Mutating a minibinder against N-formylglutamate deformylase

The surface this minibinder covered on N-formylglutamate deformylase had two parts. One was the face of an alanine-rich helix, and the other was the enzyme's proline-rich N-terminal stretch, which runs into a short strand. All structures and outcomes described here were computed, and none has been tested in the lab.

Target sequence: MDAPQPPFWIVPADAGRATPLVFASPHSGDLYPEDMGTTASARAVRSAEDAAVDQLIDCGPGEGASLIAARVGRAYVDLNRAPDEWDPALIVDAVAPRASAKAQAGYGVVARLAGDGTPLYGRRLTRAEAEARVARVHAPYHAALAGMMQATRTRFGRAVLIDWHSMPARATNGVVDVVLGDRHGTSCEALLMRRLRRLFEAQGLTVGLNRPYAGGYATQTWGRPDEGFQAVQVELSRGLYWDEAAWAPSPGWKRCRSALRRVIAELCADQRA

Starting binder, 73 residues: MKAKVEYDEKGNPIVRFLDEELKKFFGEELVLIQDPAKTYKDTNYYLFQFKNSIVLIGISKEGEVVVWIVYRR

Predicted complex (target, then binder):
């Protein structure tokens, strides 16, 4: 039986080295299903990707963090939005969810705008089309993530999600290399945030906290420390590793990847202790 | 209907395949990793170990089945 290609991949932690850490890369996918029906160029569609973040963190399983990574591109369906976070300007007859500034700005669970602000469609989408994307990609991804998190908590008494992302360098005016989001102190223990900051700073990277990114849907969902679930969102500046004009790795790629390998090794070692 | 869920003596879910190709492919080698962790629009999702792979199986109330082999090699 040949199964179709999944909308995401899982890489379990190496046997005998597993830790409470779960890594997610929800926006590094670059597969765009044929039913997308976008009028935007391929480059515009891809401009929303957290390019190659899954590759930057792929040492995680070897160090003891399991990994889930999207294959489907963010512009098709955004895995870091709530499944009902509709944009009423795009989706015909959408029931407006509780206020979502991101959805109204064009970046709901089904995006109206590309990462560069280009409109993705010359028409509105039906409710059925949008729901099909959620059912095809969003639901199974989050089901798998939930399974990983709950199995980890059962095994270790706790589970810690690191939700890995990247941002354009302009998002912090080029001042900050890494933004850590703990939803303003609510999604994880303060010691974890302090340790993460120190680990990135030890690599010579400047760290900001919660601005401009405090954590999205996954951080909100799994940031429940009183229930044994912690979550932190990490936003890497693409200026560290990516040439956005060429849409390819920059000369900084190897240095960035090496720094992240050291951060991840130390983080995983902490969680084994 | 291609599958349904039954429960063992301890209350653990067991996927019973009614579709002959699925039954042949999986046999009785699925090992549950997690109880149903997520329901979306009448579909329950289950995460299994299958040999050296990880499989996500979604089963609707009507017995429709979605299967993903999600282990990256």
């Amino acid at each position: 039986m040949d199964a179709p290609q999944p909308p995401f991949w899982i890489v379990p932690a190496d046997a005998g080295r597993a830790t409470p850490l779960v890594f997610a890369s929800p926006h590094s996918g670059d597969l765009y299903p044929e039913d997308m029906g976008t009028t935007a160029s391929a480059r515009a569609v891809r401009s929303a990707e957290d390019a190659a973040v899954d590759q930057l963190i792929d040492c995680g399983p070897g160090e003891g963090a399991s990994l889930i990574a999207a294959r489907v591109g963010r512009a098709y369906v955004d895995l870091n939005r709530a499944p009902d976070e509709w944009d009423p300007a795009l989706i015909v007859d959408a029931v407006a969810p509780r206020a979502s500034a991101k959805a109204q700005a064009g970046y709901g669970v089904v995006a109206r705008l590309a990462g560069d602000g280009t409109p993705l469609y010359g028409r509105r989408l039906t409710r059925a089309e949008a729901e099909a994307r959620v059912a095809r990609v969003h639901a199974p991804y989050h089901a798998a993530l939930a399974g990983m998190m709950q199995a980890t908590r059962t095994r270790f008494g706790r589970a810690v999600l690191i939700d890995w992302h990247s941002m354009p360098a302009r998002a912090t005016n080029g001042v900050v290399d890494v933004v850590l989001g703990d939803r303003h102190g609510t999604s994880c223990e303060a010691l974890l945030m302090r340790r993460l900051r120190r680990l990135f700073e030890a690599q010579g990277l400047t760290v900001g906290l919660n601005r401009p990114y405090a954590g999205g849907y996954a951080t909100q969902t799994w940031g429940r420390p009183d229930e044994g679930f912690q979550a932190v969102q990490v936003e890497l500046s693409r200026g560290l590793y990516w040439d956005e004009a060429a849409w390819a790795p920059s000369p900084g790629w190897k240095r960035c990847r090496s720094a992240l390998r050291r951060v991840i090794a130390e983080l995983c070692a902490d969680q084994r202790a | 209907m291609k599958a349904k869920v039954e429960y063992d003596e301890k209350g653990n879910p067991i996927v019973r395949f009614l579709d002959e190709e699925l039954k042949k492919f999986f046999g009785e080698e699925l090992v549950l990793i997690q109880d149903p962790a997520k329901t979306y629009k009448d579909t329950n999702y289950y995460l299994f170990q299958f040999k050296n792979s990880i499989v996500l199986i979604g089963i609707s109330k009507e017995g429709e089945v979605v299967v993903w082999i999600v282990y990256r090699r």

A script chose the mutations. Each step was applied to the working design, meaning the best one so far, and was judged against it.

The first step changed W to L at position 68, and the variant showed far poorer predicted binding. From a binder strand, W68 had lain against target P4, Q5, P6 and P7. With leucine there, the binder could not be placed reliably. Prolines stack well on broad aromatic rings, so the starting design may have depended on that pairing. The tryptophan stayed.

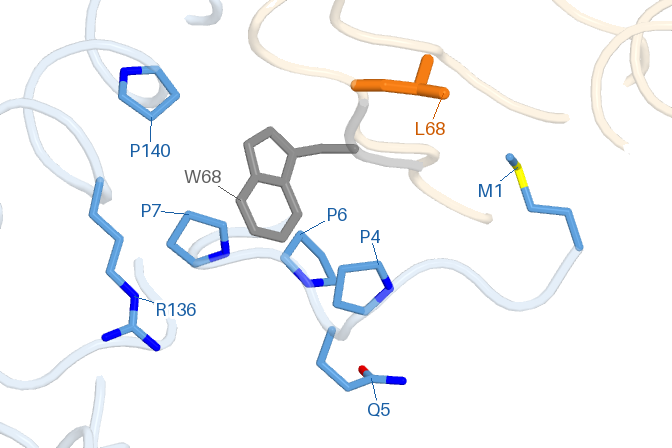
W to L at position 68, overlaid on the earlier pose, with the old side chain gray, the new one orange and target residues, including P4, Q5, P6 and P7, blue. Dashes in these pictures mark polar contacts in a single prediction; only those that persist from model to model count as bonds in the text.

Given Y to L at position 45, L to V at position 47 and V to F at position 70, predicted binding dropped steeply. The binder's strand residues Y45 and L47 had covered the target helix at A139, P140, A143 and G147, while its loop residue V70 had met target F8 and I10. The variant had no dependable placement. Shrinking two side chains and enlarging a third could have spoiled the fit in several ways, and the whole set was dropped.

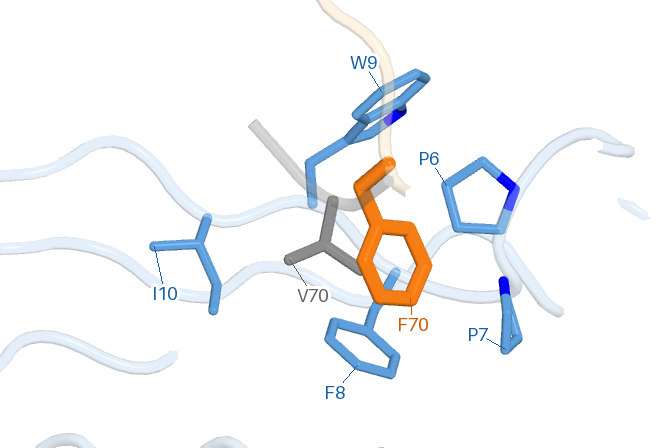
V to F at position 70, overlaid on the earlier pose beside target P6, P7, F8, W9 and I10.

The variant with R to Y at position 72, modelled in complex with the target, seemed a weaker binder. R72, in the binder's tail, had rested on target W9 and made a backbone hydrogen bond with target I10. Tyrosine found no lasting partner, which suggests that the tail sat less well along the target strand. The starting design remained the working design.

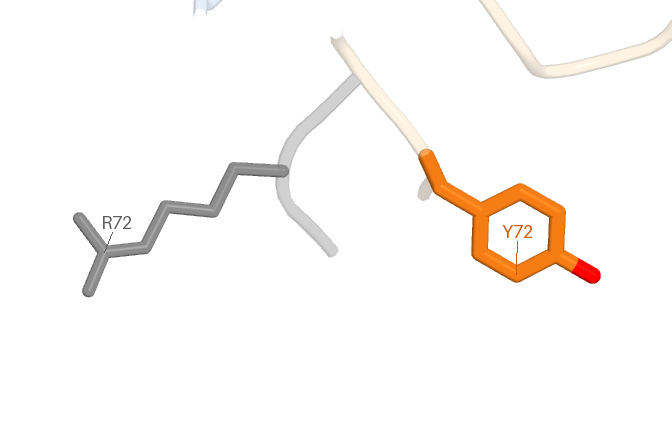
R to Y at position 72, with the old binder overlaid on the new pose.

The variant with K to Y at position 38 showed far better predicted binding. On this binder strand, lysine had reached only target A143, whereas tyrosine spread over target A139, H142 and A143. Alanines leave a helix face fairly flat, and a rigid ring probably covered it better than a flexible, charged chain. The mutation entered the working design.

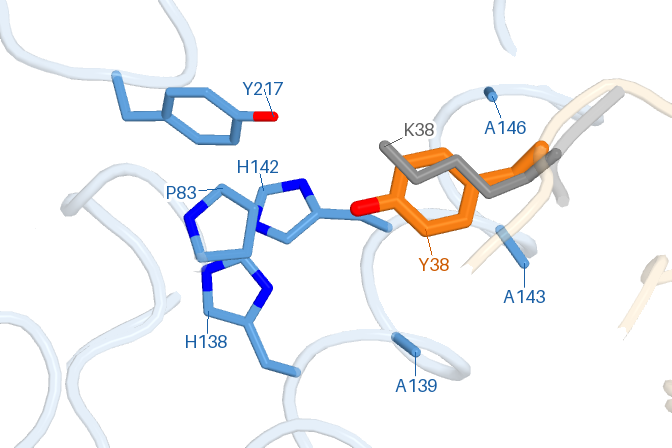
K to Y at position 38, with target residues including A139, H142, A143 and A146.

With Y to S at position 71, predicted binding rose. The tyrosine in the binder's tail had leaned on target I10 and P12, while serine only grazed target W9 and I10. However, contacts lost in the previous step returned: binder W68 with target P4 and Q5, and binder R72 with target W9. The smaller residue may have let its neighbours settle, and it was carried forward.

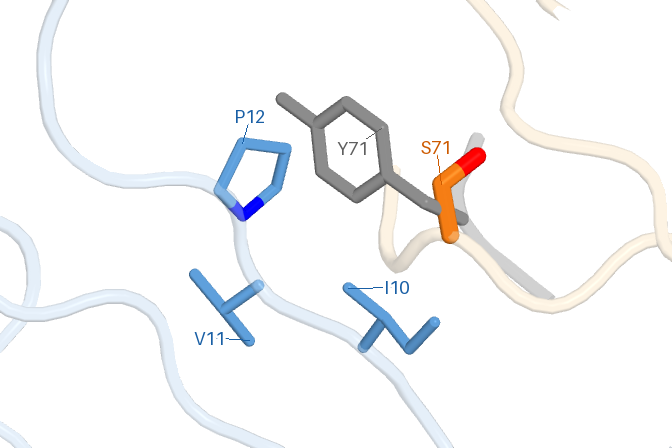
Y to S at position 71, beside target I10, V11 and P12.

Modelled with Q to L at position 34, I to M at position 54 and S to Y at position 71, the binder seemed about as strong as before. Its loop residue Q34 had touched target G147, Q150 and A151, and its strand residue I54 had touched target P12. Neither replacement held a contact, but binder Y71 picked up target P12, and binder A37 gained a backbone hydrogen bond to target Q150. Gains and losses may have cancelled. None of these mutations was kept.

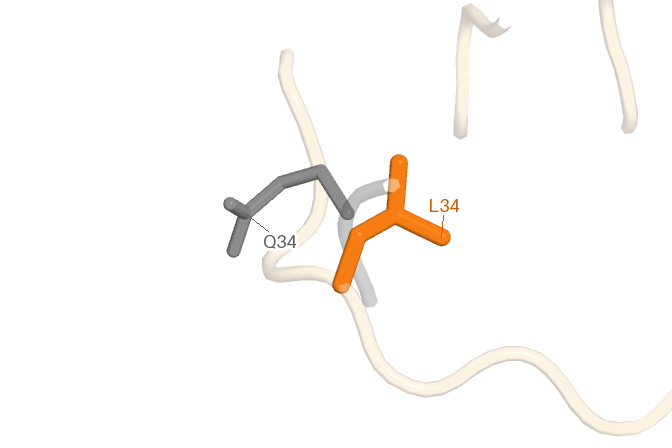
Q to L at position 34, with the old binder superimposed on the new pose.

The variant with V to T at position 31, D to E at position 35 and F to L at position 48 showed better predicted binding. Positions 31 and 48 lay in binder strands and 35 in a loop, and none had a steady contact with the target before or after. Elsewhere, binder L47 gained target A144 and M148, and the backbone of binder A37 bonded to target Q150, while binder Q34 lost its packing. The benefit was presumably indirect and could not be assigned to any one mutation. All three joined the working design.

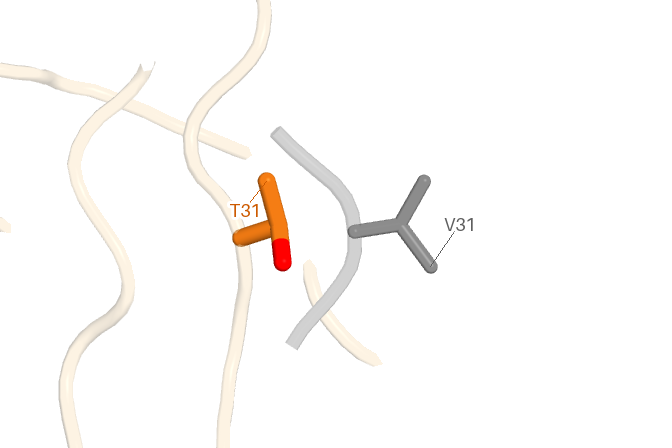
V to T at position 31, with the old binder laid over the new pose.

Given Y to R at position 45, computed binding fell sharply. Binder Y45 had covered target A139, P140 and A143, and with arginine no trustworthy arrangement of the complex emerged. Those nonpolar side chains offer nothing to balance a charge, which probably made them poor partners for arginine. The tyrosine was retained.

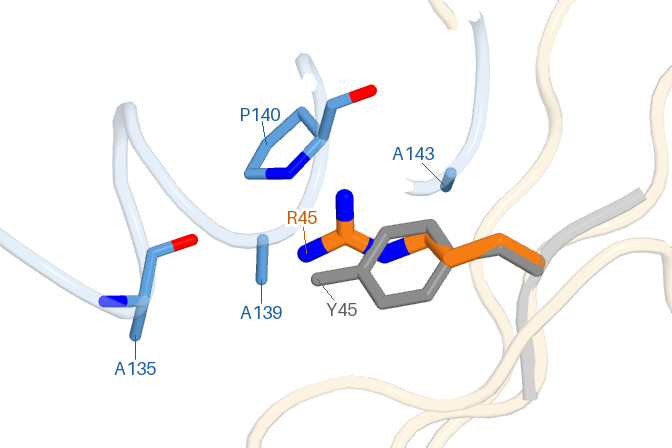
Y to R at position 45, overlaid on the earlier pose near target A135, A139, P140 and A143.

The variant with I to E at position 33, K to P at position 61 and W to L at position 68 seemed little different as a binder when modelled. Binder loop positions 33 and 61 made no steady contact in either form. Binder W68 had pressed on target P6 and P7, while leucine merely brushed target P7 and P140. The same swap had been very costly in the first step, so either the improved interface now relied less on the tryptophan or the accompanying mutations compensated. The working design did not change.

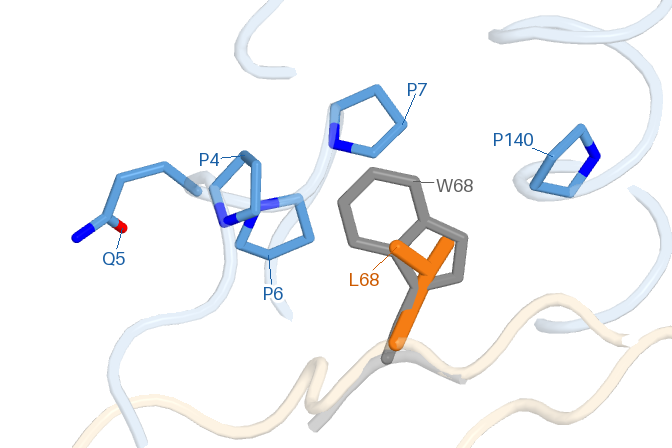
W to L at position 68, beside target P4, Q5, P6, P7 and P140.

The variant with W to L at position 68, S to I at position 71 and R to L at position 72 showed poorer predicted binding. Binder L68 sat on target P140, and binder I71, like the serine, only skimmed target W9 and I10. Binder L72 reached target P12 but lacked arginine's contact with target W9 and its backbone bond to target I10. This echoed the earlier replacement of R72, although the cause could not be isolated here. The set was discarded.

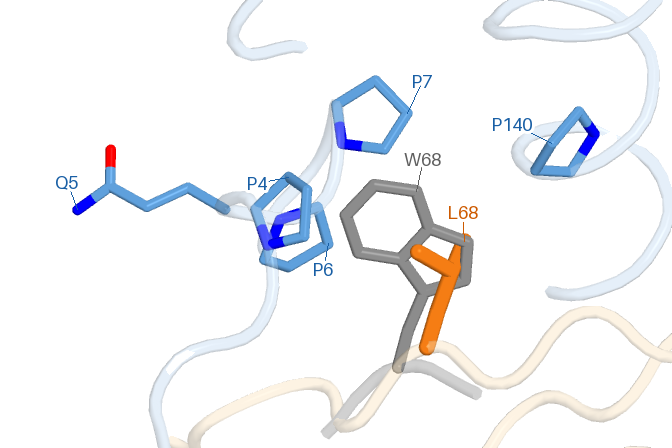
W to L at position 68, with target P4 through P7 and P140.

With L to E at position 47, predicted binding dropped a long way. Binder L47 had bridged the two parts of the site, touching I10 on the target strand and A144, G147 and M148 on the target helix. The glutamate variant could not be positioned with confidence, most likely because burying a carboxylate among nonpolar residues is costly. Leucine stayed.

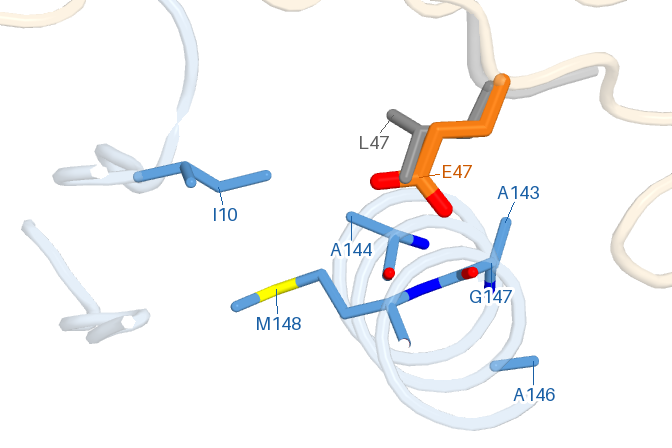
L to E at position 47, overlaid on the earlier pose among target residues including I10, A144, G147 and M148.

Modelled with Y to H at position 45, the design seemed a much weaker binder. Of tyrosine's partners on the target, A139, P140 and A143, histidine kept only A143. Together with the arginine result, this suggested that the spot called for a large, mostly nonpolar ring, and that a smaller, more polar one was not enough. The mutation was rejected.

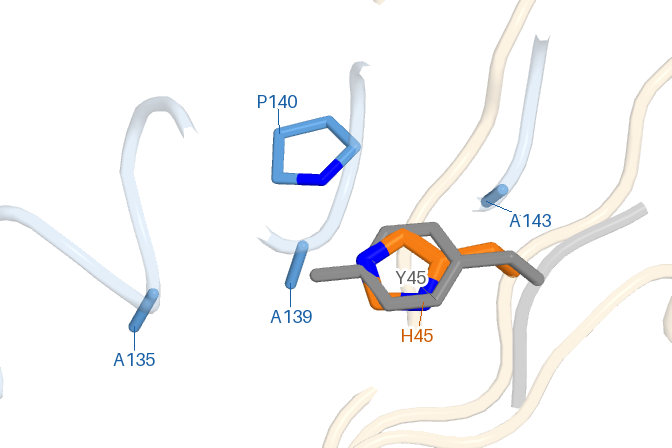
Y to H at position 45, near target A135, A139, P140 and A143.

The variant with Y to F at position 38 showed poorer predicted binding. Phenylalanine still covered target H142, A143 and A146 but lost target A139, and the salt bridge from binder K41 to target E131 also disappeared. No hydrogen bond to the target had been seen for the tyrosine hydroxyl, so it may have helped through extra reach or by positioning the ring. Y38 stayed in the working design.

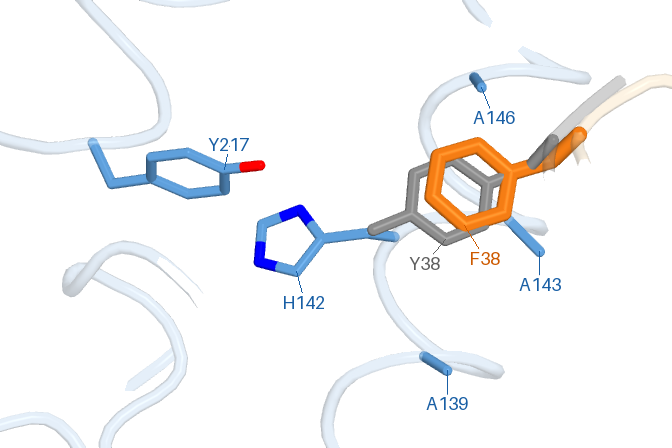
Y to F at position 38, with target A139, H142, A143, A146 and Y217.

Given S to N at position 71, predicted binding stayed about level. Serine had lightly touched target W9 and I10, and asparagine just reached target I10. The tail rearranged: binder R73 took over target W9 from binder R72, whose backbone bond moved from target I10 to target R71. The new contacts may have made up for the old ones. Serine was kept.

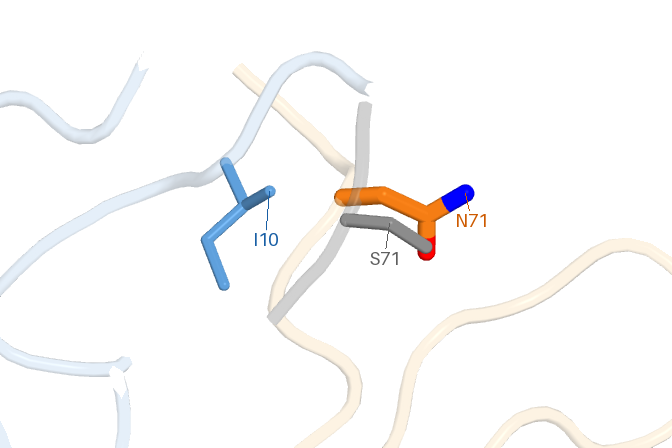
S to N at position 71, beside target I10.

The best design overall carried V to T at position 31, D to E at position 35, K to Y at position 38, F to L at position 48 and Y to S at position 71. It was predicted to bind far better than the start, with a confidently modelled interface.

Final binder: MKAKVEYDEKGNPIVRFLDEELKKFFGEELTLIQEPAYTYKDTNYYLLQFKNSIVLIGISKEGEVVVWIVSRR

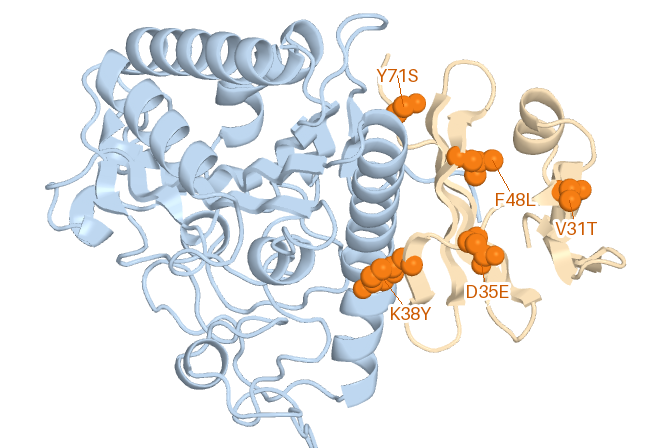
The whole final complex, with the target pale blue, the binder pale orange and the side chains that differ from the start as orange spheres.

Against this target, the predictions favored aromatic rings laid over the alanine-rich helix. Tyrosine did better than lysine or phenylalanine at binder position 38, and far better than arginine or histidine at 45. At 47 they favored a nonpolar side chain, leucine, spanning the target's helix and strand. Binder Y40, I54, L56 and V70 extended the packing and K41 added a salt bridge, though none of these was mutated alone.

Along the target's N-terminal stretch, the predictions favored tryptophan at binder position 68 against the prolines, although one later combination tolerated leucine. They also favored a small polar residue at 71, and arginine at 72 in a tail that paired its backbone with the target strand. The changes to avoid were a charge at 45 or 47, a smaller ring at 38 or 45, and a bulky hydrophobic replacement for the arginine at 72.